# Shaping an antibody against a helix-turn-helix regulator

We begin with an antibody Fv set against a helix-turn-helix transcriptional regulator from Bradyrhizobium.

The starting design: VH: DVQLQESGPSLVKPSQTLSLTCSVTGDSIRIPFWSWIRKFPGNRLEYMGYVNGGDDTYYNPSLKSRISITRDTSKNQYYLDLNSVTTEDTATYYCANAFMYYWGQGTLVTVSA VL: DIVLTQSPATLSVTPGNSVSLSCRASQSFSSLLHWYQQKSHESPRLLIKFASTRASGIPSRFSGSGSGTDFTLSINSVETEDFGMYFCQQDSTEPYTFGGGTKLEIK

The target: MDVRAIFGTNMRRYRLAAELSQEELAARMGVEQYYISGLEAGRRNPTLETVARVAKALGVKVGQLFEERARVKGPQVGSRRKST

Predicted starting complex, target first:
């Protein structure tokens, strides 16, 4: 499990749902755009405080930023599957 | 393709509670910041408050403890309750989300004896 | 509270001419300043976010500029569909506030 990649992917998903560019989210958080880009790409290891700030800025629960992407559960043709 | 629609009474008596519902339809996306805004006669807009996906709320201090904003995620609805209304609460009420990117059509609520 | 003062209160313009609408803040804040249009019998519509970024689907004749306490919405070559109310709004500092509006009307 790549927790940084999971966080970055969900962060991007919720940012786009909020109709925000990376630069705009950066403005709401008081950081530079490259910081947001690094988080979303999984290149940064954020503190718990940073995770909380991202969740607040996006108007989501912290736990939503760690949701694992759902697998397509229709016909399975060689697809990767993650389970507990 | 998010659509918002306000519903509730168009006439409320002074001292009663104004209760409105915002229903969200269209694409199933997780939209943050479920807001209420009102426009008074004379074109003055007031941001009333929000509830977000973390269940945090913000209420305009001008409304003090009279306002409550809640939501029901299973129904894609959020609600405004404004207690102890007066004629000064007569306004067109709007719901909005995504930092006021998407807006409902608005509903006129008149407070009159 | 941050008071947003919009001027002029009413702006009369002949279609085809360009105009600028002012929004002045009582104190400096970040660029979380947004512009909305509201035509008669319609809901507000986001035009400009973060002082200068056009919202999706907004024609390029609309632009925003400014920072600190002074912000401007510019409309190049006003069209008849542009007449209505224009509001600035800030959500940098609680309480979140709107300006008093500028009415853009046909001259």
């Amino acid at each position: 499990m790549d927790v940084r990649a999971i966080f970055g992917t969900n962060m991007r998903r919720y940012r786009l749902a909020a109709e925000l560019s990376q630069e705009e989210l950066a403005a709401r958080m008081g950081v530079e755009q490259y910081y947001i880009s690094g988080l979303e790409a999984g290149r940064r290891n954020p503190t718990l405080e940073t995770v909380a700030r991202v969740a607040k800025a996006l108007g989501v629960k912290v736990g939503q930023l760690f949701e694992e992407r759902a697998r397509v559960k229709g016909p399975q043709v060689g697809s990767r599957r993650k389970s507990t | 393709d998010v659509q918002l629609q306000e519903s509730g009474p168009s006439l409320v008596k002074p001292s009663q509670t104004l209760s409105l519902t915002c229903s969200v339809t269209g694409d199933s996306i997780r939209i943050p910041f479920w807001s209420w805004i009102r426009k008074f006669p004379g074109n003055r807009l007031e941001y009333m408050g929000y509830v977000n996906g973390g269940d945090d709320t913000y209420y305009n201090p001008s409304l003090k403890s009279r306002i409550s904003i809640t939501r029901d995620t299973s129904k894609n609805q959020y609600y405004l309750d404004l207690n102890s209304v007066t004629t000064e609460d007569t306004a067109t009420y709007y719901c909005a989300n995504a930092f006021m990117y998407y807006w409902g059509q608005g509903t006129l609520v008149t407070v009159s004896a | 509270d941050i008071v947003l003062t919009q001027s002029p209160a009413t702006l009369s313009v002949t279609p085809g001419n360009s105009v600028s609408l002012s929004c002045r803040a009582s104190q400096s804040f970040s660029s979380l300043l947004h512009w909305y249009q509201q035509k008669s019998h319609e809901s507000p519509r986001l035009l400009i976010k973060f002082a200068s970024t056009r919202a999706s689907g907004i024609p390029s004749r609309f632009s925003g500029s400014g920072s600190g306490t002074d912000f401007t919405l510019s409309i190049n070559s006003v069209e008849t569909e542009d007449f209505g109310m224009y509001f600035c709004q800030q959500d940098s500092t609680e309480p979140y506030t709107f300006g008093g509006g500028t009415k853009l009307e046909i001259k």

Every structure and outcome here is a model's prediction, and none has been measured. Residues are numbered sequentially along each chain, without an antibody numbering scheme.

The antibody covers two patches. Around target Gly59 sit heavy-chain Pro32 and Phe33 from CDR-H1 and Asn52 and Gly53 from CDR-H2, while heavy-chain Asp55 pairs with target Lys61. In the other patch, CDR-H3 puts heavy-chain Phe99 against target Leu20 and Arg28, and heavy-chain Tyr101 and Tyr102 against target Glu19. Light-chain Leu32 and Phe50 cover target Ala27 and Arg28, and light-chain Lys49 and Asp91 form salt bridges with target Glu24 and Arg28, respectively.

Each step makes several substitutions in the best design so far, which we call the parent.

## The heavy-chain loops and their light-chain neighbours

Step 1, heavy-chain F33D/G54L/Y102H, is predicted to bind far worse. The parent's two rings touch target Gly59 and Glu19, so losing them may be costly, but the variant cannot be placed reliably enough to tell.

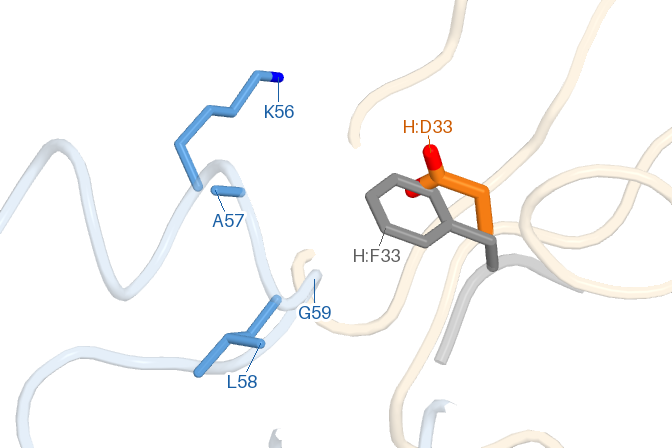
Heavy-chain F33D beside target Lys56 through Gly59, with the old side chain gray, the new one orange and target residues blue. Each close-up shows one of several predicted models, with close polar atoms joined by dashes; the text goes by what most predictions agree on, which may be fewer bonds.

Step 2 combines heavy-chain G54L/F99L/Y102N with light-chain D91S and is expected to hurt greatly. It removes both an aromatic partner and a charge partner of target Arg28. No dependable structure shows what takes their place.

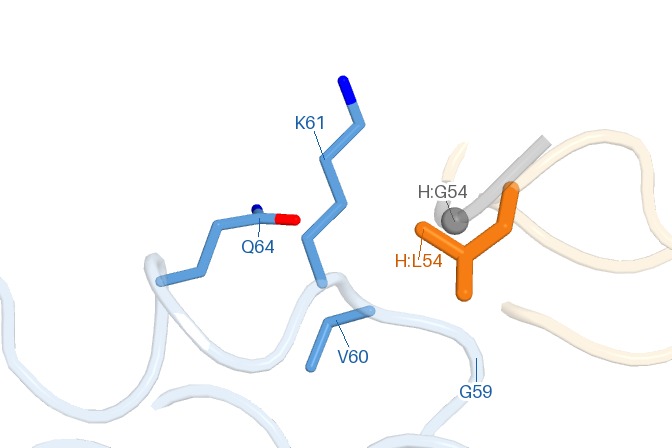
Heavy-chain G54L with target Gly59, Val60, Lys61 and Gln64.

In step 3, heavy-chain F33L/G54S/Y101W with light-chain F50L is inferior by the score. The antibody shifts, the serine hydrogen-bonds to the target's Val60 backbone, and the tryptophan spreads onto target Leu20 and Glu24. However, heavy-chain Leu33 makes no lasting contact, and light-chain Leu50 leaves target Leu20, Ala27 and Arg28. The lost aromatic packing plausibly outweighs the gains.

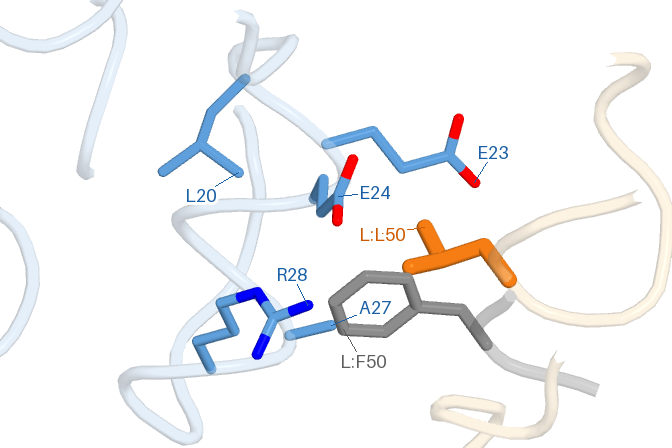
Light-chain F50L with target Leu20, Glu23, Glu24, Ala27 and Arg28.

Step 4, heavy-chain G53R/F99L/Y101R with light-chain T53L, is expected to reduce affinity sharply. Heavy-chain Arg53 keeps the backbone hydrogen bond to target Gly59, and heavy-chain Arg101 gains a salt bridge to target Glu19. But the antibody moves, and heavy-chain Leu99 no longer reaches target Arg28, which may matter more.

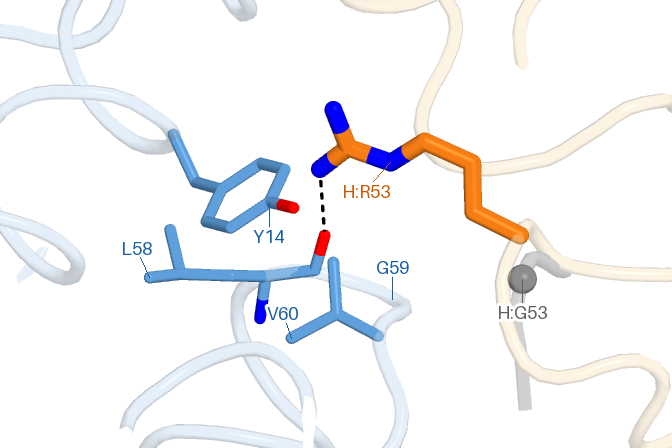
Heavy-chain G53R with target Tyr14, Leu58, Gly59 and Val60.

For step 5, heavy-chain I31F/M100N with light-chain D91G is predicted to be very harmful. The new arrangement is uncertain. Of the replaced residues, only light-chain Asp91 holds a steady contact, so suspicion falls on its lost salt bridge.

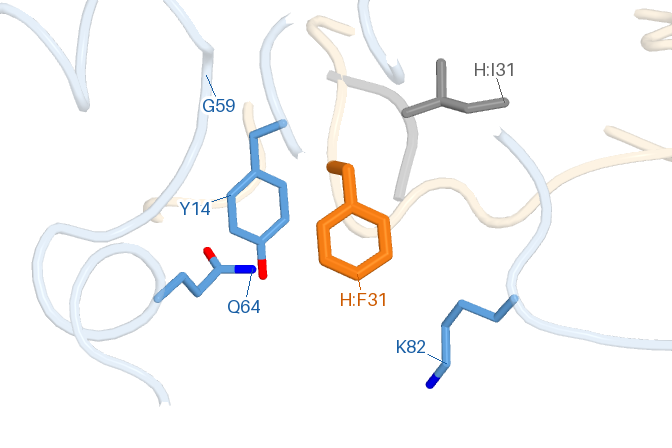
Heavy-chain I31F with target Tyr14, Gly59 and Gln64.

Step 6 brings heavy-chain G53L/F99L and light-chain D91S, and is far inferior by the score. Again target Arg28 loses its phenylalanine and aspartate partners together, and again no trustworthy placement emerges.

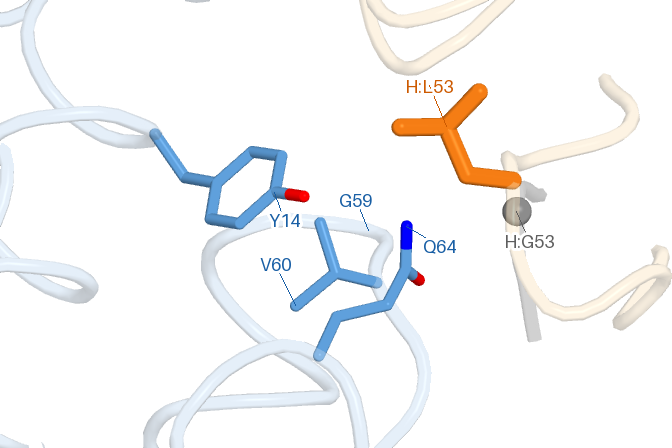
Heavy-chain G53L with target Tyr14, Gly59, Val60 and Gln64.

## Target Glu19 and the surface under CDR-H1

Step 7, heavy-chain I31V/D56Q/Y101K, is expected to enhance affinity. Where tyrosine simply lies against target Glu19, lysine keeps that contact and adds a salt bridge. The valine has no stable contact, the glutamine only grazes target Lys56, and heavy-chain Arg30 no longer sits near the like charge of target Arg13. Better charge matching is a likely reason, although a similar bridge does not rescue step 4. This design becomes the parent.

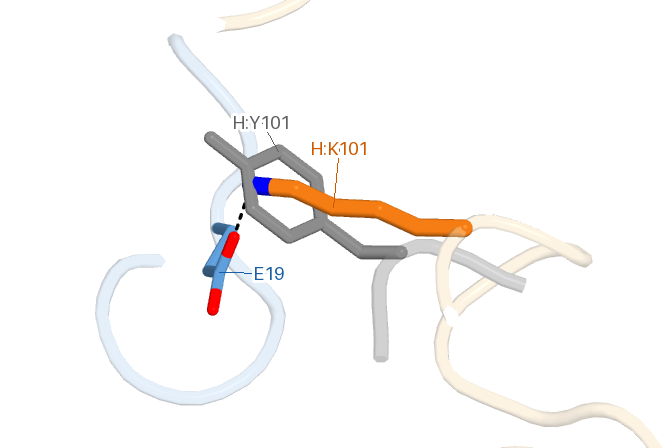
Heavy-chain Y101K with target Glu19.

Step 8, heavy-chain P32L/F33Y/A98G/M100N, is predicted to bind better. Proline touches target Ala18, whereas leucine also reaches target Ala17 and makes a backbone hydrogen bond with target Gly59, perhaps using the amide hydrogen that proline lacks. The tyrosine gives up packing against target Ala57 and Leu58 but bonds to the target's Lys56 backbone. As the antibody resettles, heavy-chain Val31 meets target Tyr14 and Val60. Neither CDR-H3 substitution makes steady contact, and all four are carried forward.

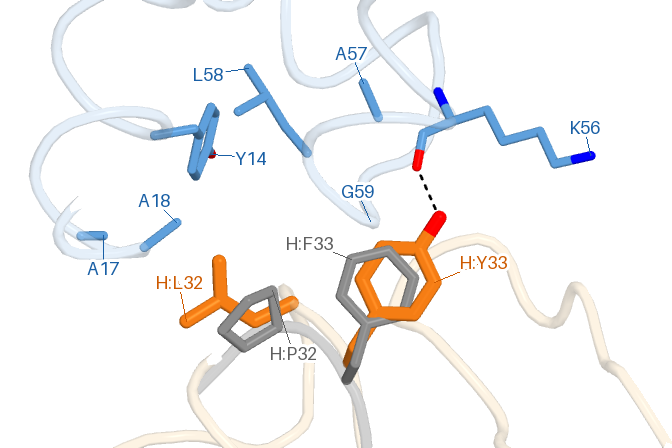
Heavy-chain P32L/F33Y with target Ala17, Ala18, Lys56 and Gly59.

## The CDR-H2 turn and target Arg28

In step 9, heavy-chain V31L/G53Y with light-chain L32M/D91T is expected to hurt badly. We have no reliable geometry, but threonine cannot supply the charge that pairs with target Arg28, and tyrosine may crowd the turn beside target Gly59.

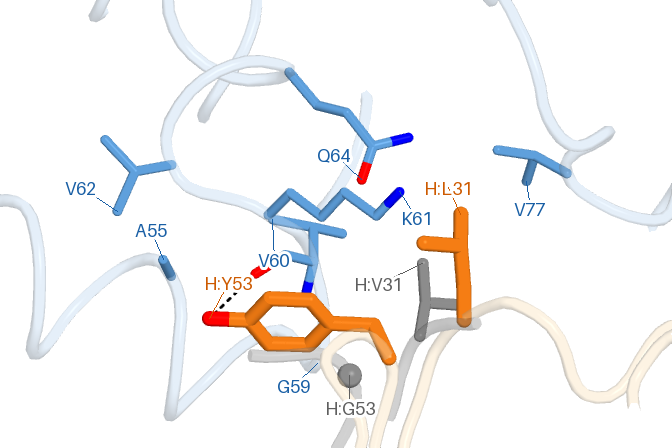
Heavy-chain V31L/G53Y with target Gly59, Val60, Lys61 and Gln64.

Step 10, heavy-chain N52P/G54A with light-chain L32M/D91E, is predicted to bind much worse. Glutamate preserves the salt bridge to target Arg28, yet the antibody shifts. The methionine misses target Ala27, light-chain Phe50 leaves target Arg28, and heavy-chain packing on target Lys56 and Glu19 diminishes. Keeping the charge is apparently not enough.

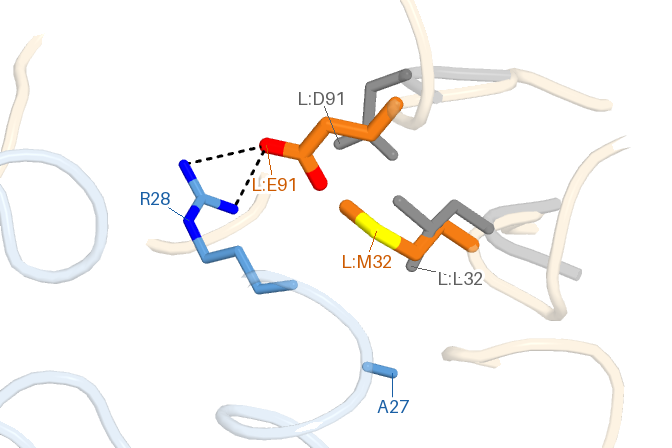
Light-chain L32M/D91E with target Ala27 and Arg28.

Heavy-chain R30L/G54K/F99Y/N100P, step 11, is predicted to be strongly harmful. A hydroxyl on the ring facing target Leu20 and Arg28, or a proline next door, could disturb CDR-H3, though the complex is too uncertain to say.

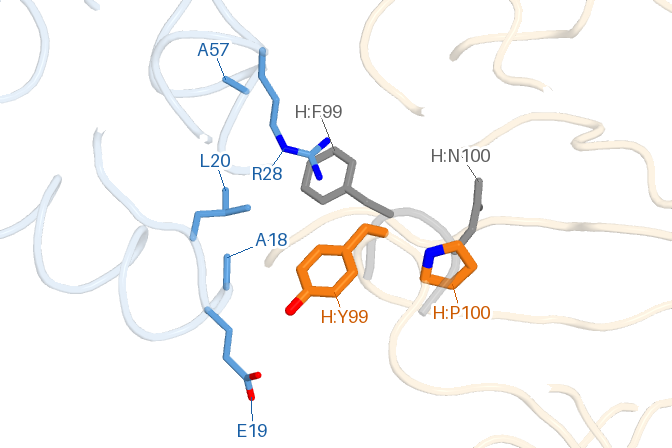
Heavy-chain F99Y/N100P with target Glu19, Leu20 and Arg28.

Step 12 pairs heavy-chain G54N with light-chain H34Y/F50P and is far inferior by the score. The asparagine meets target Lys61, and the tyrosine hydrogen-bonds to target Arg28. Proline, though, touches only target Glu24, where phenylalanine also covers target Ala27 and Arg28. New polar contacts seem a poor trade for that broad ring.

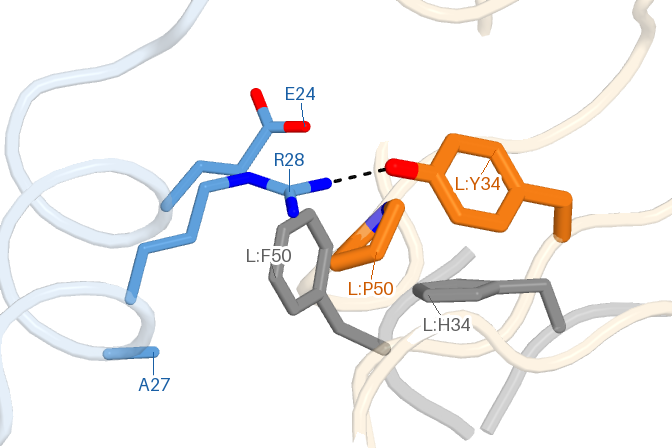
Light-chain H34Y/F50P with target Glu24, Ala27 and Arg28.

## CDR-H1 and the light-chain edge

Step 13, heavy-chain V31F/L32Y/Q56D with light-chain L32N, is expected to reduce affinity. The new rings add contacts with target Gln64 and Tyr14. Meanwhile, the aspartate withdraws from target Lys56, which the parent's glutamine now lies against, and the asparagine scarcely reaches target Ala27 and Arg28. Extra bulk in CDR-H1 does not appear to compensate.

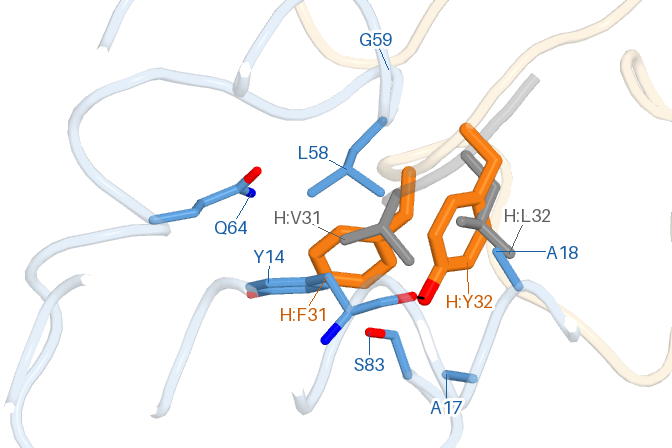
Heavy-chain V31F/L32Y with target Tyr14, Ala17, Ala18 and Gln64.

With heavy-chain Y33Q/G54W/F99V and light-chain D91W, step 14 is predicted to bind far worse. Two contacting rings and the acid facing target Arg28 disappear at once, and without a credible structure we cannot divide the blame.

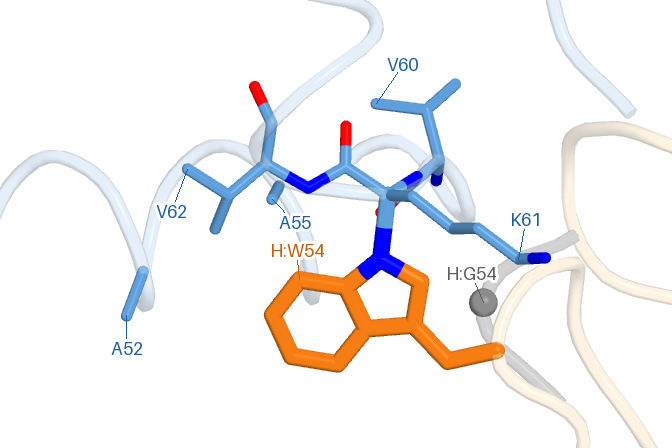
Heavy-chain G54W with target Ala55, Val60, Lys61 and Val62.

Step 15, heavy-chain R30S/L32P/F99Q with light-chain L32Q, is expected to hurt severely. In a shifted complex, heavy-chain Gln99 hydrogen-bonds to target Ala18 and Arg28, and CDR-H2 gains polar contacts. But proline forfeits the backbone bond to target Gly59, heavy-chain Val31 leaves target Tyr14 and Val60, and light-chain Gln32 misses target Ala27. Those losses probably dominate.

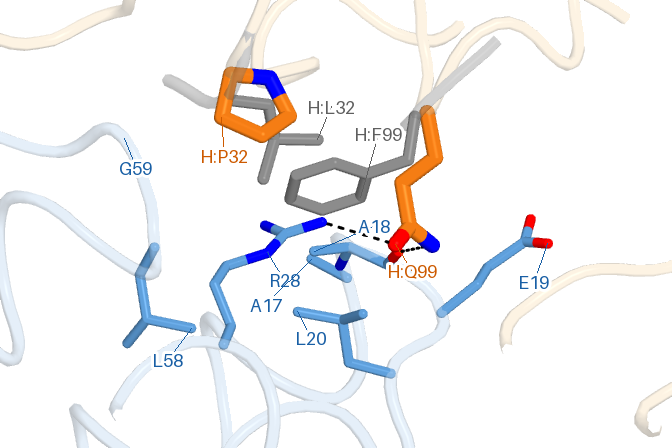
Heavy-chain L32P/F99Q with target Ala18, Leu20, Arg28 and Gly59.

In step 16, heavy-chain V31T with light-chain F50S/D91P is expected to reduce affinity greatly. Threonine keeps valine's contacts, which points toward the light chain. There, serine merely brushes target Glu24 and proline makes no lasting contact, so target Arg28 loses both a ring and a salt bridge.

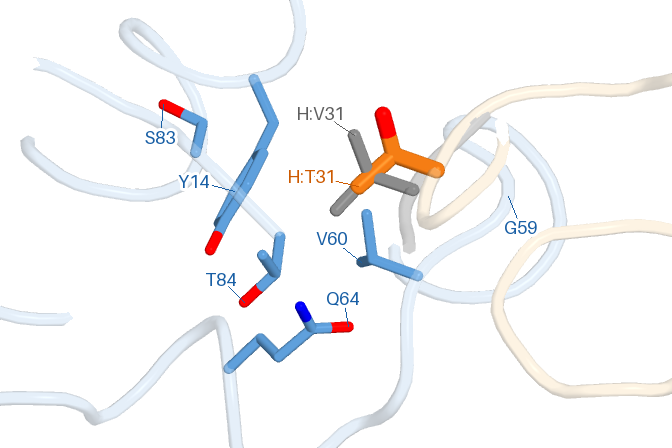
Heavy-chain V31T with target Tyr14, Gly59, Val60 and Gln64.

Step 17, heavy-chain L32G/Y33F/Y102W with light-chain T53S, is predicted to be helpful. Glycine sheds leucine's packing but retains the bond to target Gly59, suggesting that the backbone is what counts here. Phenylalanine trades the bond to target Lys56 for packing on target Ala57 and Leu58, and serine hydrogen-bonds to target Glu24, which threonine hardly touches. Tryptophan loses tyrosine's hold on target Glu19, so its contacts do not explain the gain. All four substitutions are kept.

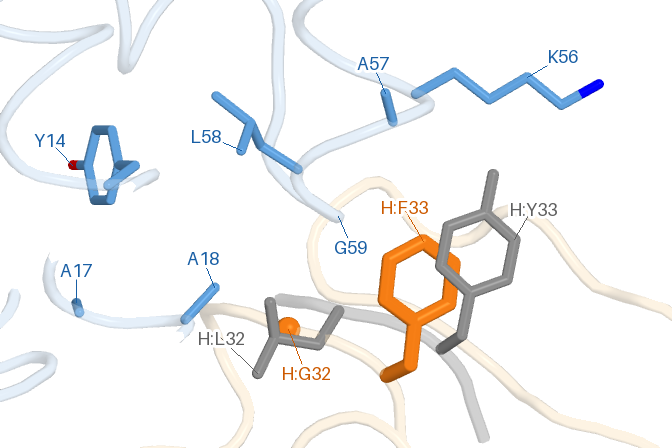
Heavy-chain L32G/Y33F with target Ala17, Ala18 and Lys56 through Gly59.

## The whole interface

Step 17 gives the best design overall, predicted to bind far better than the start. It carries heavy-chain I31V/P32G/D56Q/A98G/M100N/Y101K/Y102W and light-chain T53S.

Its sequence: VH: DVQLQESGPSLVKPSQTLSLTCSVTGDSIRVGFWSWIRKFPGNRLEYMGYVNGGDQTYYNPSLKSRISITRDTSKNQYYLDLNSVTTEDTATYYCANGFNKWWGQGTLVTVSA VL: DIVLTQSPATLSVTPGNSVSLSCRASQSFSSLLHWYQQKSHESPRLLIKFASSRASGIPSRFSGSGSGTDFTLSINSVETEDFGMYFCQQDSTEPYTFGGGTKLEIK

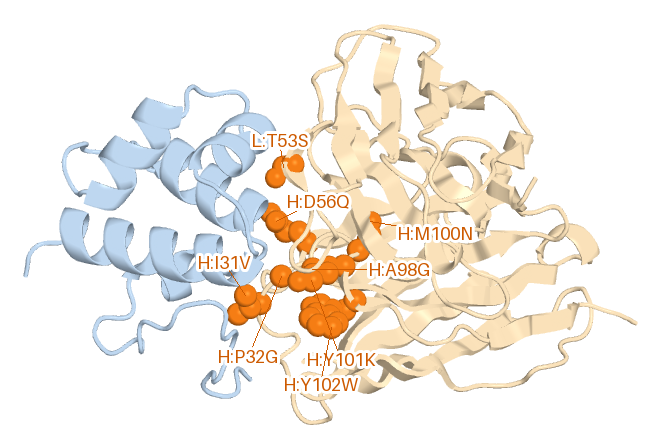
The final complex, with the target pale blue, the binder pale orange and side chains that differ from the start as orange spheres.

So what does this target want? Because substitutions always arrive in groups, each preference is an inference.

Around target Gly59, the predictions favor backbone hydrogen bonds from heavy-chain positions 32 and 53, an aromatic ring at heavy-chain 33, and a compact valine at heavy-chain 31 against target Tyr14 and Val60. For target Glu19 and Glu24, they favor positive charges and hydroxyls, supplied by heavy-chain Lys101 and light-chain Lys49, Ser53 and Ser56. Around target Leu20, Ala27 and Arg28, they favor a hydrophobic cover of heavy-chain Phe99 and light-chain Phe50 and Leu32, with light-chain Asp91 balancing the arginine's charge.

The predictions disfavor every design that replaces one of those last four residues, or that enlarges heavy-chain Gly53 or Gly54. They favor adding polar contacts at the edges while leaving that glycine turn and the cluster around target Arg28 intact.